The target is an HPr family phosphocarrier protein from Planctomycetia: MVSGDAYQEDEVPGQVKGGDMARRSETRKVTVAHAPGLHARPCLAIVNTVRRFQSEVTICNGDKVANAAEILEIMSLGVPQGTEVTLHAKGPDALEAIDTLEKLFVDNFGFES

The starting design is a minibinder of 68 residues: MSKEEFLRLVREVYGEDAYDVVREQIEKRGSLSEEKYEKFGRKMRRYMEFGEDDGYEILDEILYALMR

Predicted structure:
Amino acid sequence: MVSGDAYQEDEVPGQVKGGDMARRSETRKVTVAHAPGLHARPCLAIVNTVRRFQSEVTICNGDKVANAAEILEIMSLGVPQGTEVTLHAKGPDALEAIDTLEKLFVDNFGFES
Amino acid sequence: MSKEEFLRLVREVYGEDAYDVVREQIEKRGSLSEEKYEKFGRKMRRYMEFGEDDGYEILDEILYALMR
Repeated sequence: MVSGDAYQEDEVPGQVKGGDMARRSETRKVTVAHAPGLHARPCLAIVNTVRRFQSEVTICNGDKVANAAEILEIMSLGVPQGTEVTLHAKGPDALEAIDTLEKLFVDNFGFES
Repeated sequence: MSKEEFLRLVREVYGEDAYDVVREQIEKRGSLSEEKYEKFGRKMRRYMEFGEDDGYEILDEILYALMR
């Protein structure tokens, strides 16, 4: 079944980079697993990360939305430990921005677990 | 203490990125009282001197004060 028809045609990593940069939109769900919520240290890390990219990034906690470049907006979301939030990135480097932010959440903002 | 002295402590304790962010928020939202700068300044100096593990808790309090 798969032995004769299996193809390795996955040669398009560059196509994603060569696409229409201005219209890229990425969404990712992440969890504040180990930090004591989105307090000052995680929020500072998020802001510093987002400012490296050209894309607009927002963080959603239910109906609350924050510009991820604005530290007080992120803190105002009131995200406690264990809460899942949604990241939205739109712009020319949206994929890179959201991948980097996801790593930040996965790495627990430098906290040890 | 003055705003400028307070911001220097923020830079010394938390680095340039924290300094930039806190300064921006003060500019956008208005200055804290000198009493609050003194309160947070004492906490930051104690943290620098004794190295307790609540350093980022102080920054959290500062940012919450700016949110009002």

The site on the target is a largely helical surface with a hydrophobic patch of A40, L44, V47, I71, L72 and M75, bordered by H39, R41, N48, R51 and E70. The binder meets it with helix 2, which faces the target's L44, N48, R51 and E70 to L72, and helix 4, which spans from the target's H39 to M75 and S76.

All structures here are computed, and every outcome is a prediction from the modeled interface, not a measurement. Each candidate is made from, and compared with, the parent sequence, meaning the best design so far.

What happens when helix 4 of the binder takes Y56->W and Y64->R?

Prediction: Computed binding goes up, and both substitutions enter the parent sequence. W56 lies against the target's R41 and R64 against its M75, just as the tyrosines do. The broader indole may offer arginine a better stacking surface, but the partners are unchanged and neither substitution can be credited alone.

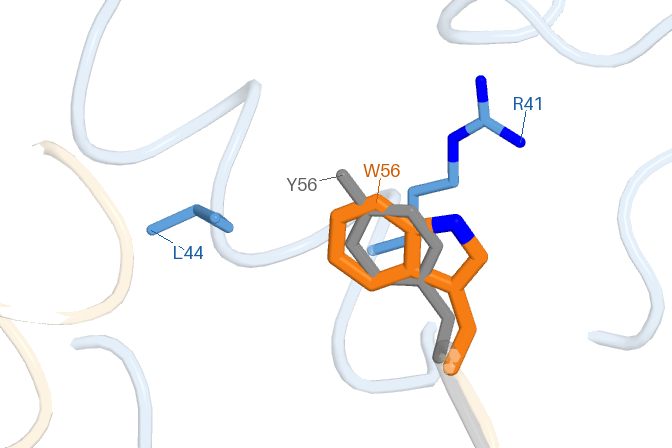
Y56->W beside target R41 and L44, with the old side chain gray, the new one orange and target residues blue. These views use one predicted model apiece and draw its polar contacts as dashes; the text counts only contacts that most of the models share.

How does the binder respond to D17->N, D60->Y and L63->I?

Prediction: The candidate is expected to be a far weaker binder, and it has no reliable placement on the target. In the parent sequence, D17 hydrogen bonds to target N48, D60 to the backbone of target A40, and L63 sits in the hydrophobic patch. A bulky tyrosine may not fit where aspartate meets the backbone, though any of the three could be responsible.

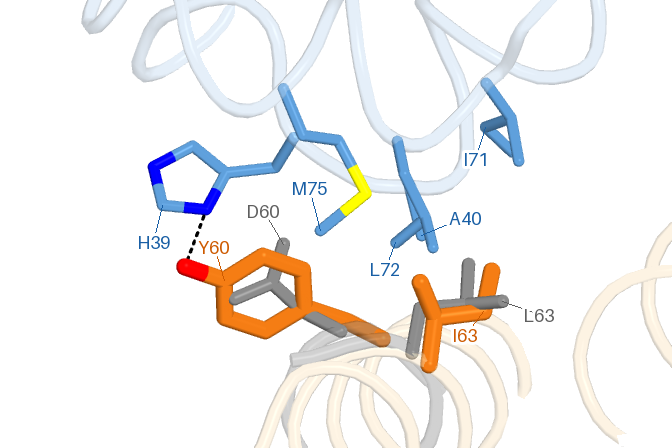
L63->I and D60->Y with target H39, A40, I71, L72 and M75.

What about Q25->W in helix 2, together with W56->E in helix 4?

Prediction: The pair is predicted to be severely damaging, and the bound arrangement becomes uncertain. Tryptophan may be too large for the place Q25 occupies against target I71 and L72. Glutamate could in principle pair with target R41, but it removes the aromatic face that rests there.

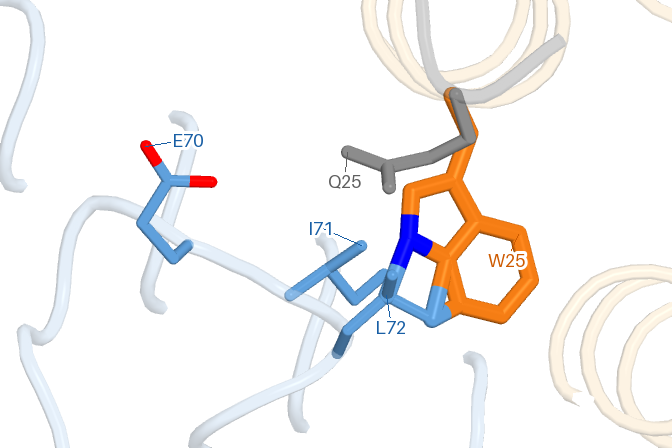
Q25->W near target E70, I71 and L72.

Where do R29->M and M67->H take the design?

Prediction: Predicted affinity decreases. R29 leans on target L72, whereas M29 finds no lasting partner, and H67 keeps target L72 but loses M75. Elsewhere, D17 gives up its hydrogen bond to target N48, and L63 leaves target L72. A polar, rigid ring probably follows this hydrophobic surface less well than methionine.

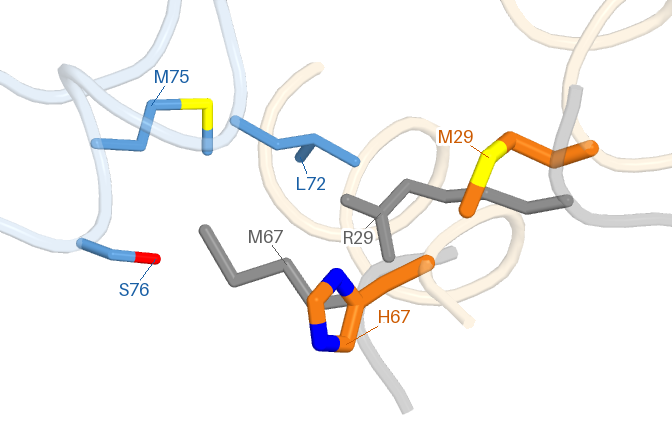
M67->H and R29->M with target L72, M75 and S76.

Suppose the substitutions are S2->T, R29->N and G55->P. What follows?

Prediction: They are predicted to be tolerated, with about the same result, and the parent sequence stays. Binder positions 2 and 55 make no steady contact before or after, while the shorter N29 only grazes target L72. The R29 contact thus seems dispensable, which points to histidine as the likelier problem in the previous candidate.

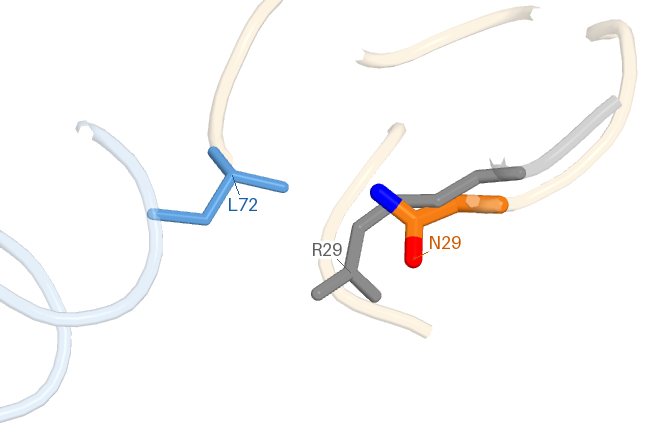
R29->N beside target L72.

What do D60->N and L63->I do in helix 4?

Prediction: Computed binding goes down sharply. Yet N60 keeps the hydrogen bond to the backbone of target A40, and I63 has the same partners as leucine. Binder A18 gains target L44, while R64 and M67 both lose target M75. The missing charge, or isoleucine's branching near the backbone, may matter more than the preserved contacts suggest.

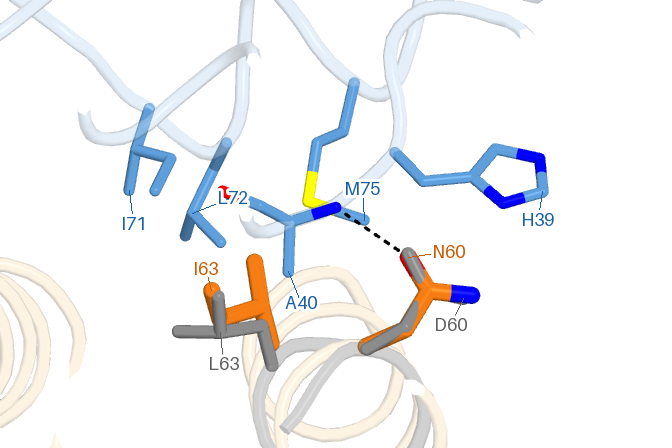
L63->I and D60->N with target H39, A40, I71, L72 and M75.

How does a candidate with V21->R, L59->A and L63->F fare?

Prediction: This combination is computed to be highly unfavorable. R21 keeps target L44 but loses I71, and brings a positive charge close to target R51, where repulsion is likely. A59 scarcely reaches target A40, which leucine covers. F63 retains the old partners of its position, but binder Q25 slips off target I71.

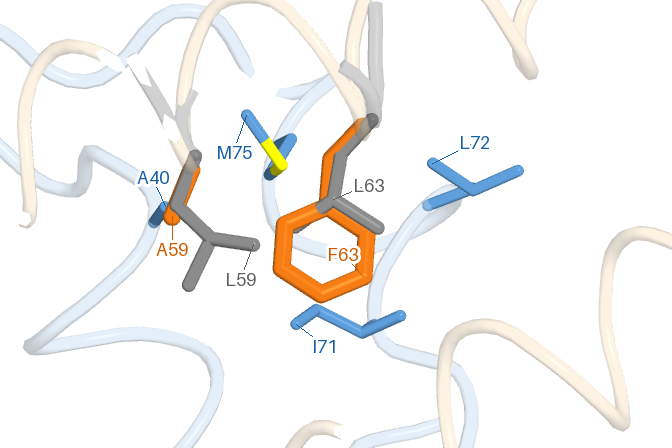
L63->F and L59->A facing target A40, I71, L72 and M75.

And one with V21->M, K39->R and L66->I?

Prediction: Predicted affinity increases, and all three are carried forward. M21 holds target L44 and I71 as valine does, and also reaches V47. Neither R39 in helix 3 nor I66 in helix 4 steadily touches the target, so the longer hydrophobic side chain at 21 is a plausible, unproven cause. The gain comes even though L63 loses target A40 and I71, and M67 loses target M75.

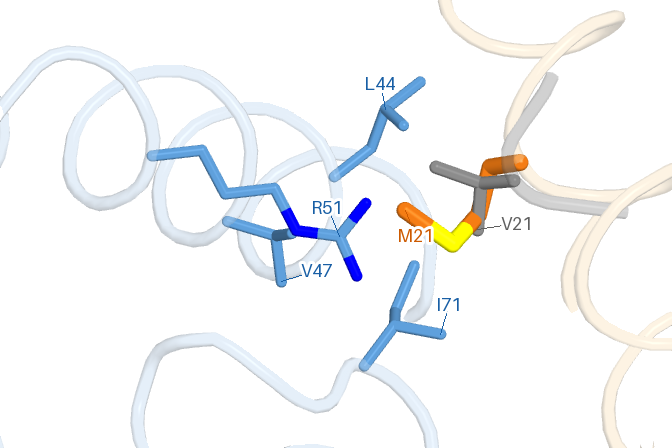
V21->M among target L44, V47, R51 and I71.

What is the effect of D17->E with L63->Q?

Prediction: A much weaker binder is expected, with no dependable model of the complex. In the parent sequence, D17 touches target L44 and bonds to N48, while L63 rests on target M75. A longer acid may disturb the bond's geometry, and glutamine would put a polar amide against a nonpolar surface.

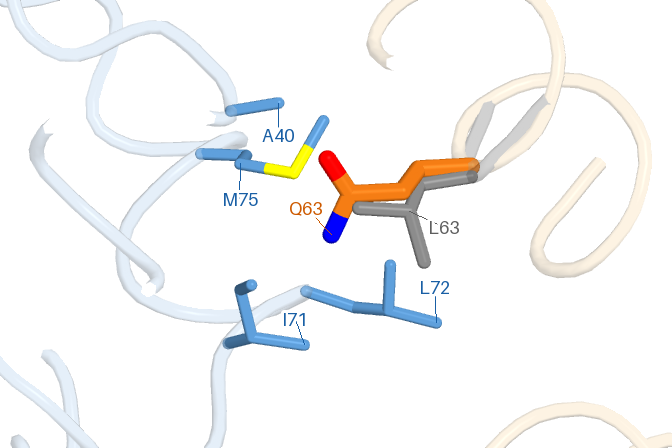
L63->Q, laid onto the parent sequence's pose, with target A40, I71, L72 and M75.

Which way do E24->Q and D60->E move the result?

Prediction: Predicted affinity decreases steeply. E24 forms a salt bridge with target R51, which neutral Q24 only brushes. E60 keeps the aspartate's contacts and adds a hydrogen bond to target H39 and contact with M75, while W56 gains target L44. These additions apparently cannot offset the lost charge pair or a possible strain from the longer acid.

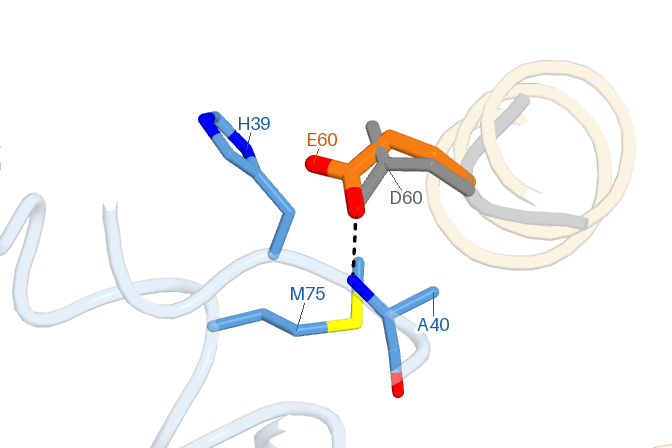
D60->E with target H39, A40 and M75.

What comes of combining D17->E, A18->L and R64->F?

Prediction: The set is predicted to be very damaging. L18 settles onto target L44 and F64 keeps target M75, with new contacts also forming along helix 4. However, E17 loses the hydrogen bond to target N48, M21 leaves target L44 and V47, and the salt bridge from E24 to target R51 breaks. Larger side chains at 17 and 18 may push helix 2 out of position.

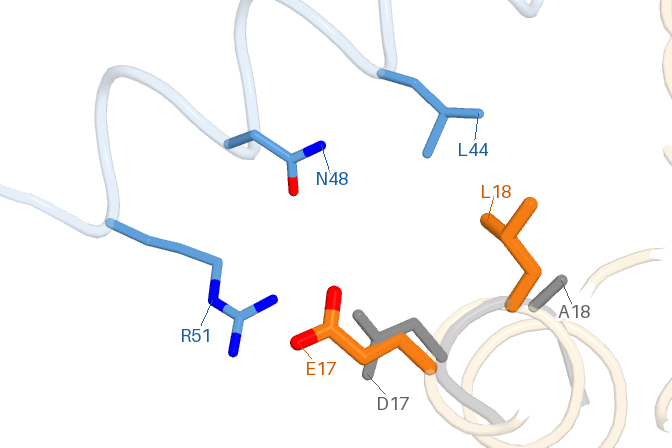
D17->E and A18->L near target L44, N48 and R51, with the old binder laid onto the new pose.

What if helix 2 takes D20->E and M21->V?

Prediction: Computed binding goes down. Position 20 has no steady partner with either acid, while valine keeps target L44 and I71 but falls short of V47. This supports the idea that methionine's reach matters, although the accompanying substitution prevents a clean test.

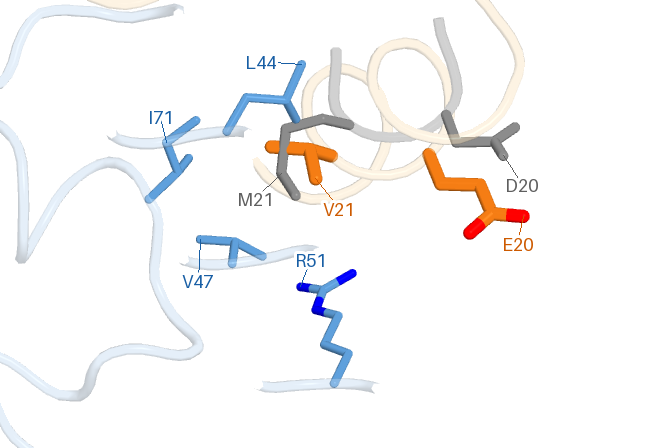
M21->V and D20->E with target L44, V47, R51 and I71.

How do M21->Q, E24->Q and D60->A compare with the parent sequence?

Prediction: They are computed to be strongly unfavorable. Q21 retains only target L44, Q24 cannot form the salt bridge to target R51, and A60 has no side-chain oxygen to bond with the backbone of target A40. L63 regains target I71, but R64 loses target M75. The cost is probably shared between both helices.

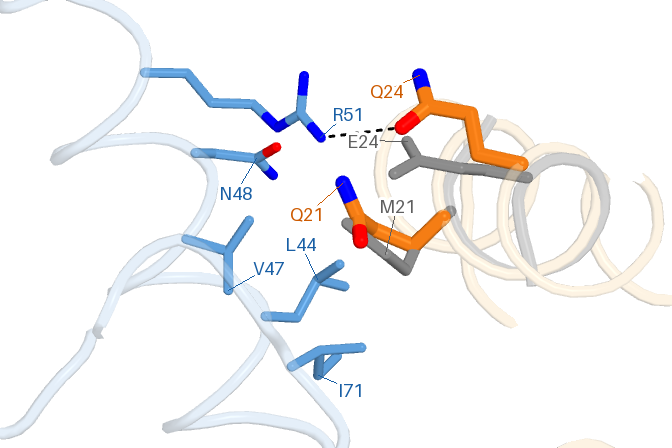
M21->Q and E24->Q facing target L44, V47, N48, R51 and I71.

What should we expect from Q25->K and L63->N?

Prediction: Predicted affinity decreases greatly, and no trustworthy bound pose emerges. Asparagine is shorter and more polar than leucine, so it probably suits target M75 poorly. Lysine would bring a charge to where Q25 meets target I71 and L72, which may add to the loss.

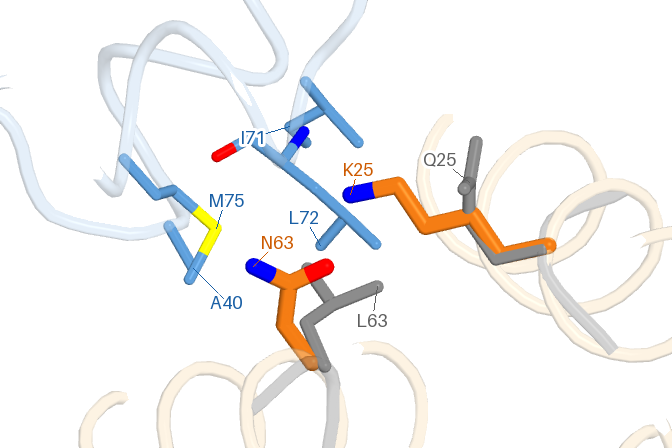
L63->N and Q25->K, laid onto the parent sequence's pose, with target A40, I71, L72 and M75.

How does the interface take D17->W, D60->L and R64->K?

Prediction: Computed binding goes far down, leaving the binder's position unresolved. Both aspartates, which bond to target N48 and the A40 backbone, give way to hydrophobic side chains that cannot accept those bonds. That seems a likelier cause than exchanging arginine for lysine beside target M75.

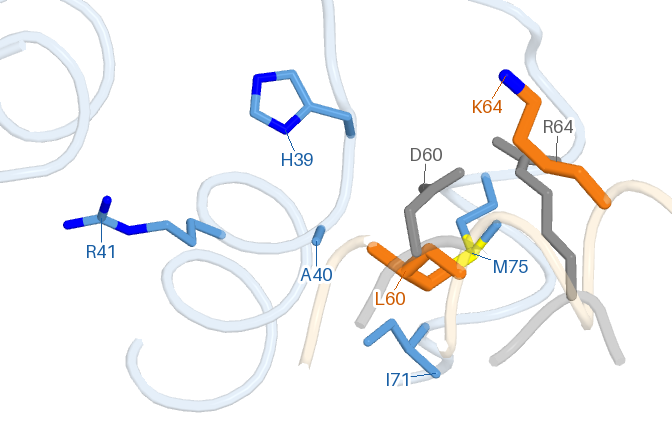
D60->L and R64->K with target H39, A40, R41, I71 and M75.

What about Y14->F, G15->P and D20->N?

Prediction: The trio is predicted to be advantageous and joins the parent sequence. Binder positions 14 and 15 lie in the loop before helix 2, and 20 lies within that helix. None steadily touches the target before or after, so contacts do not explain the gain. Proline might stiffen the loop, but that is conjecture.

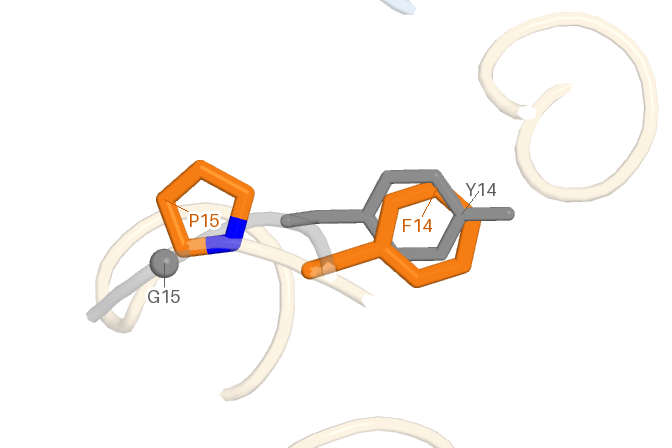
Y14->F and G15->P, with no target residue near enough to be drawn.

What results from D17->Y, M21->E and L63->R?

Prediction: This candidate is expected to bind far more weakly, and it cannot be placed with confidence. Charges replace M21, which covers target L44, V47 and I71, and L63, which now meets target L72 and M75. Burying them would likely be costly, and tyrosine also removes the carboxylate that bonds to target N48.

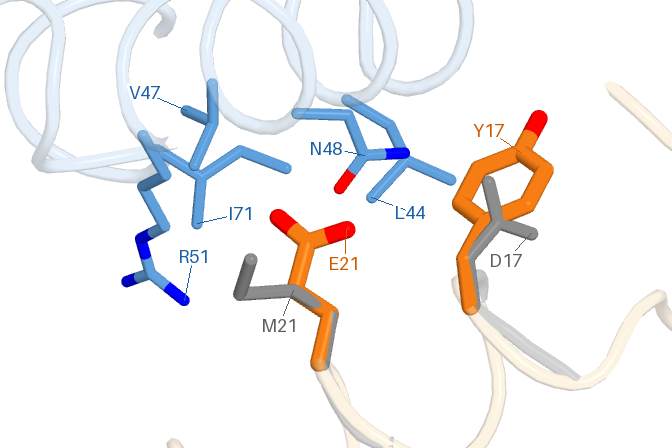
D17->Y and M21->E, laid onto the parent sequence's pose, with target L44, V47, N48, R51 and I71.

Where do F50->Y and E57->D leave the binder?

Prediction: Computed binding is essentially unchanged, and the pair is not adopted. Position 50 in helix 3 has no steady target contact with either ring. The shorter D57 loses the hydrogen bond that E57 makes to target H39, which suggests that this bond contributes little.

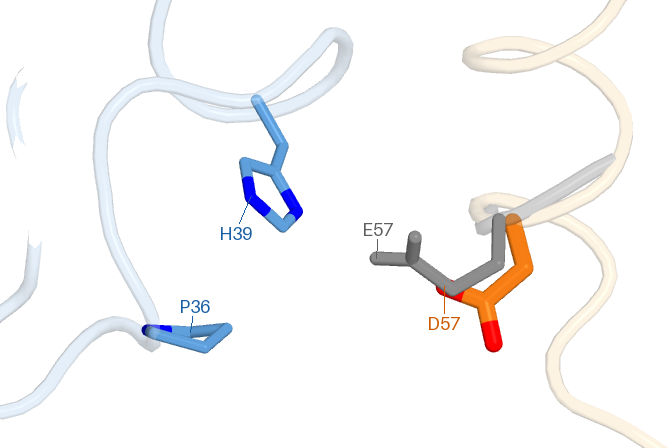
E57->D near target P36 and H39.

The best design overall has this sequence: MSKEEFLRLVREVFPEDAYNMVREQIEKRGSLSEEKYERFGRKMRRYMEFGEDDGWEILDEILRAIMR

It carries Y14->F, G15->P, D20->N, V21->M, K39->R, Y56->W, Y64->R and L66->I. Its interface is modeled with confidence, and it is expected to be a much stronger binder than the starting design.

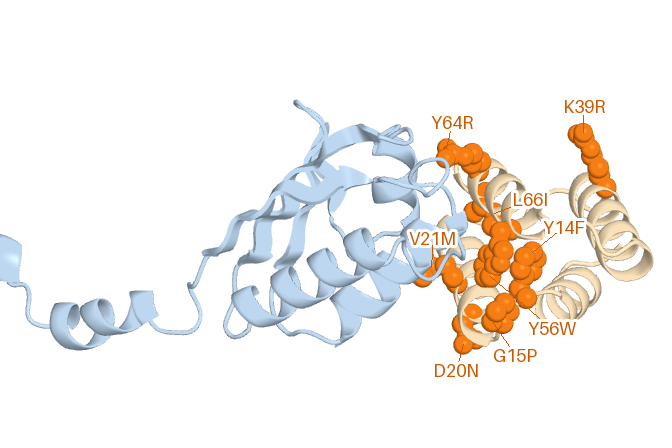
The final complex, with the target pale blue, the binder pale orange and side chains that differ from the start as orange spheres.

What, then, does this target want from a binder? Since substitutions always come in groups, the preferences at single positions are inferences. On helix 2, the predictions favor a short acid at 17 for target N48, a long, flexible hydrophobic residue at 21 for target L44, V47 and I71, and glutamate at 24 for target R51. The best design also keeps Q25 against target I71 and L72, and an untested salt bridge from K28 to target E70.

On helix 4, they favor an aromatic residue at 56 against target R41, leucine at 59 on target A40, and aspartate at 60 for target H39 and the A40 backbone. Leucine at 63 and methionine at 67, joined by R64, cover target L72 and M75. Binder positions 29 and 57 appear more forgiving.

The predictions argue against polar or charged residues at 21 and 63, and against neutralizing E24. Above all, they favor leaving D17, D60 and L63 alone, since every candidate that alters one of them, even conservatively, is computed to bind far more weakly.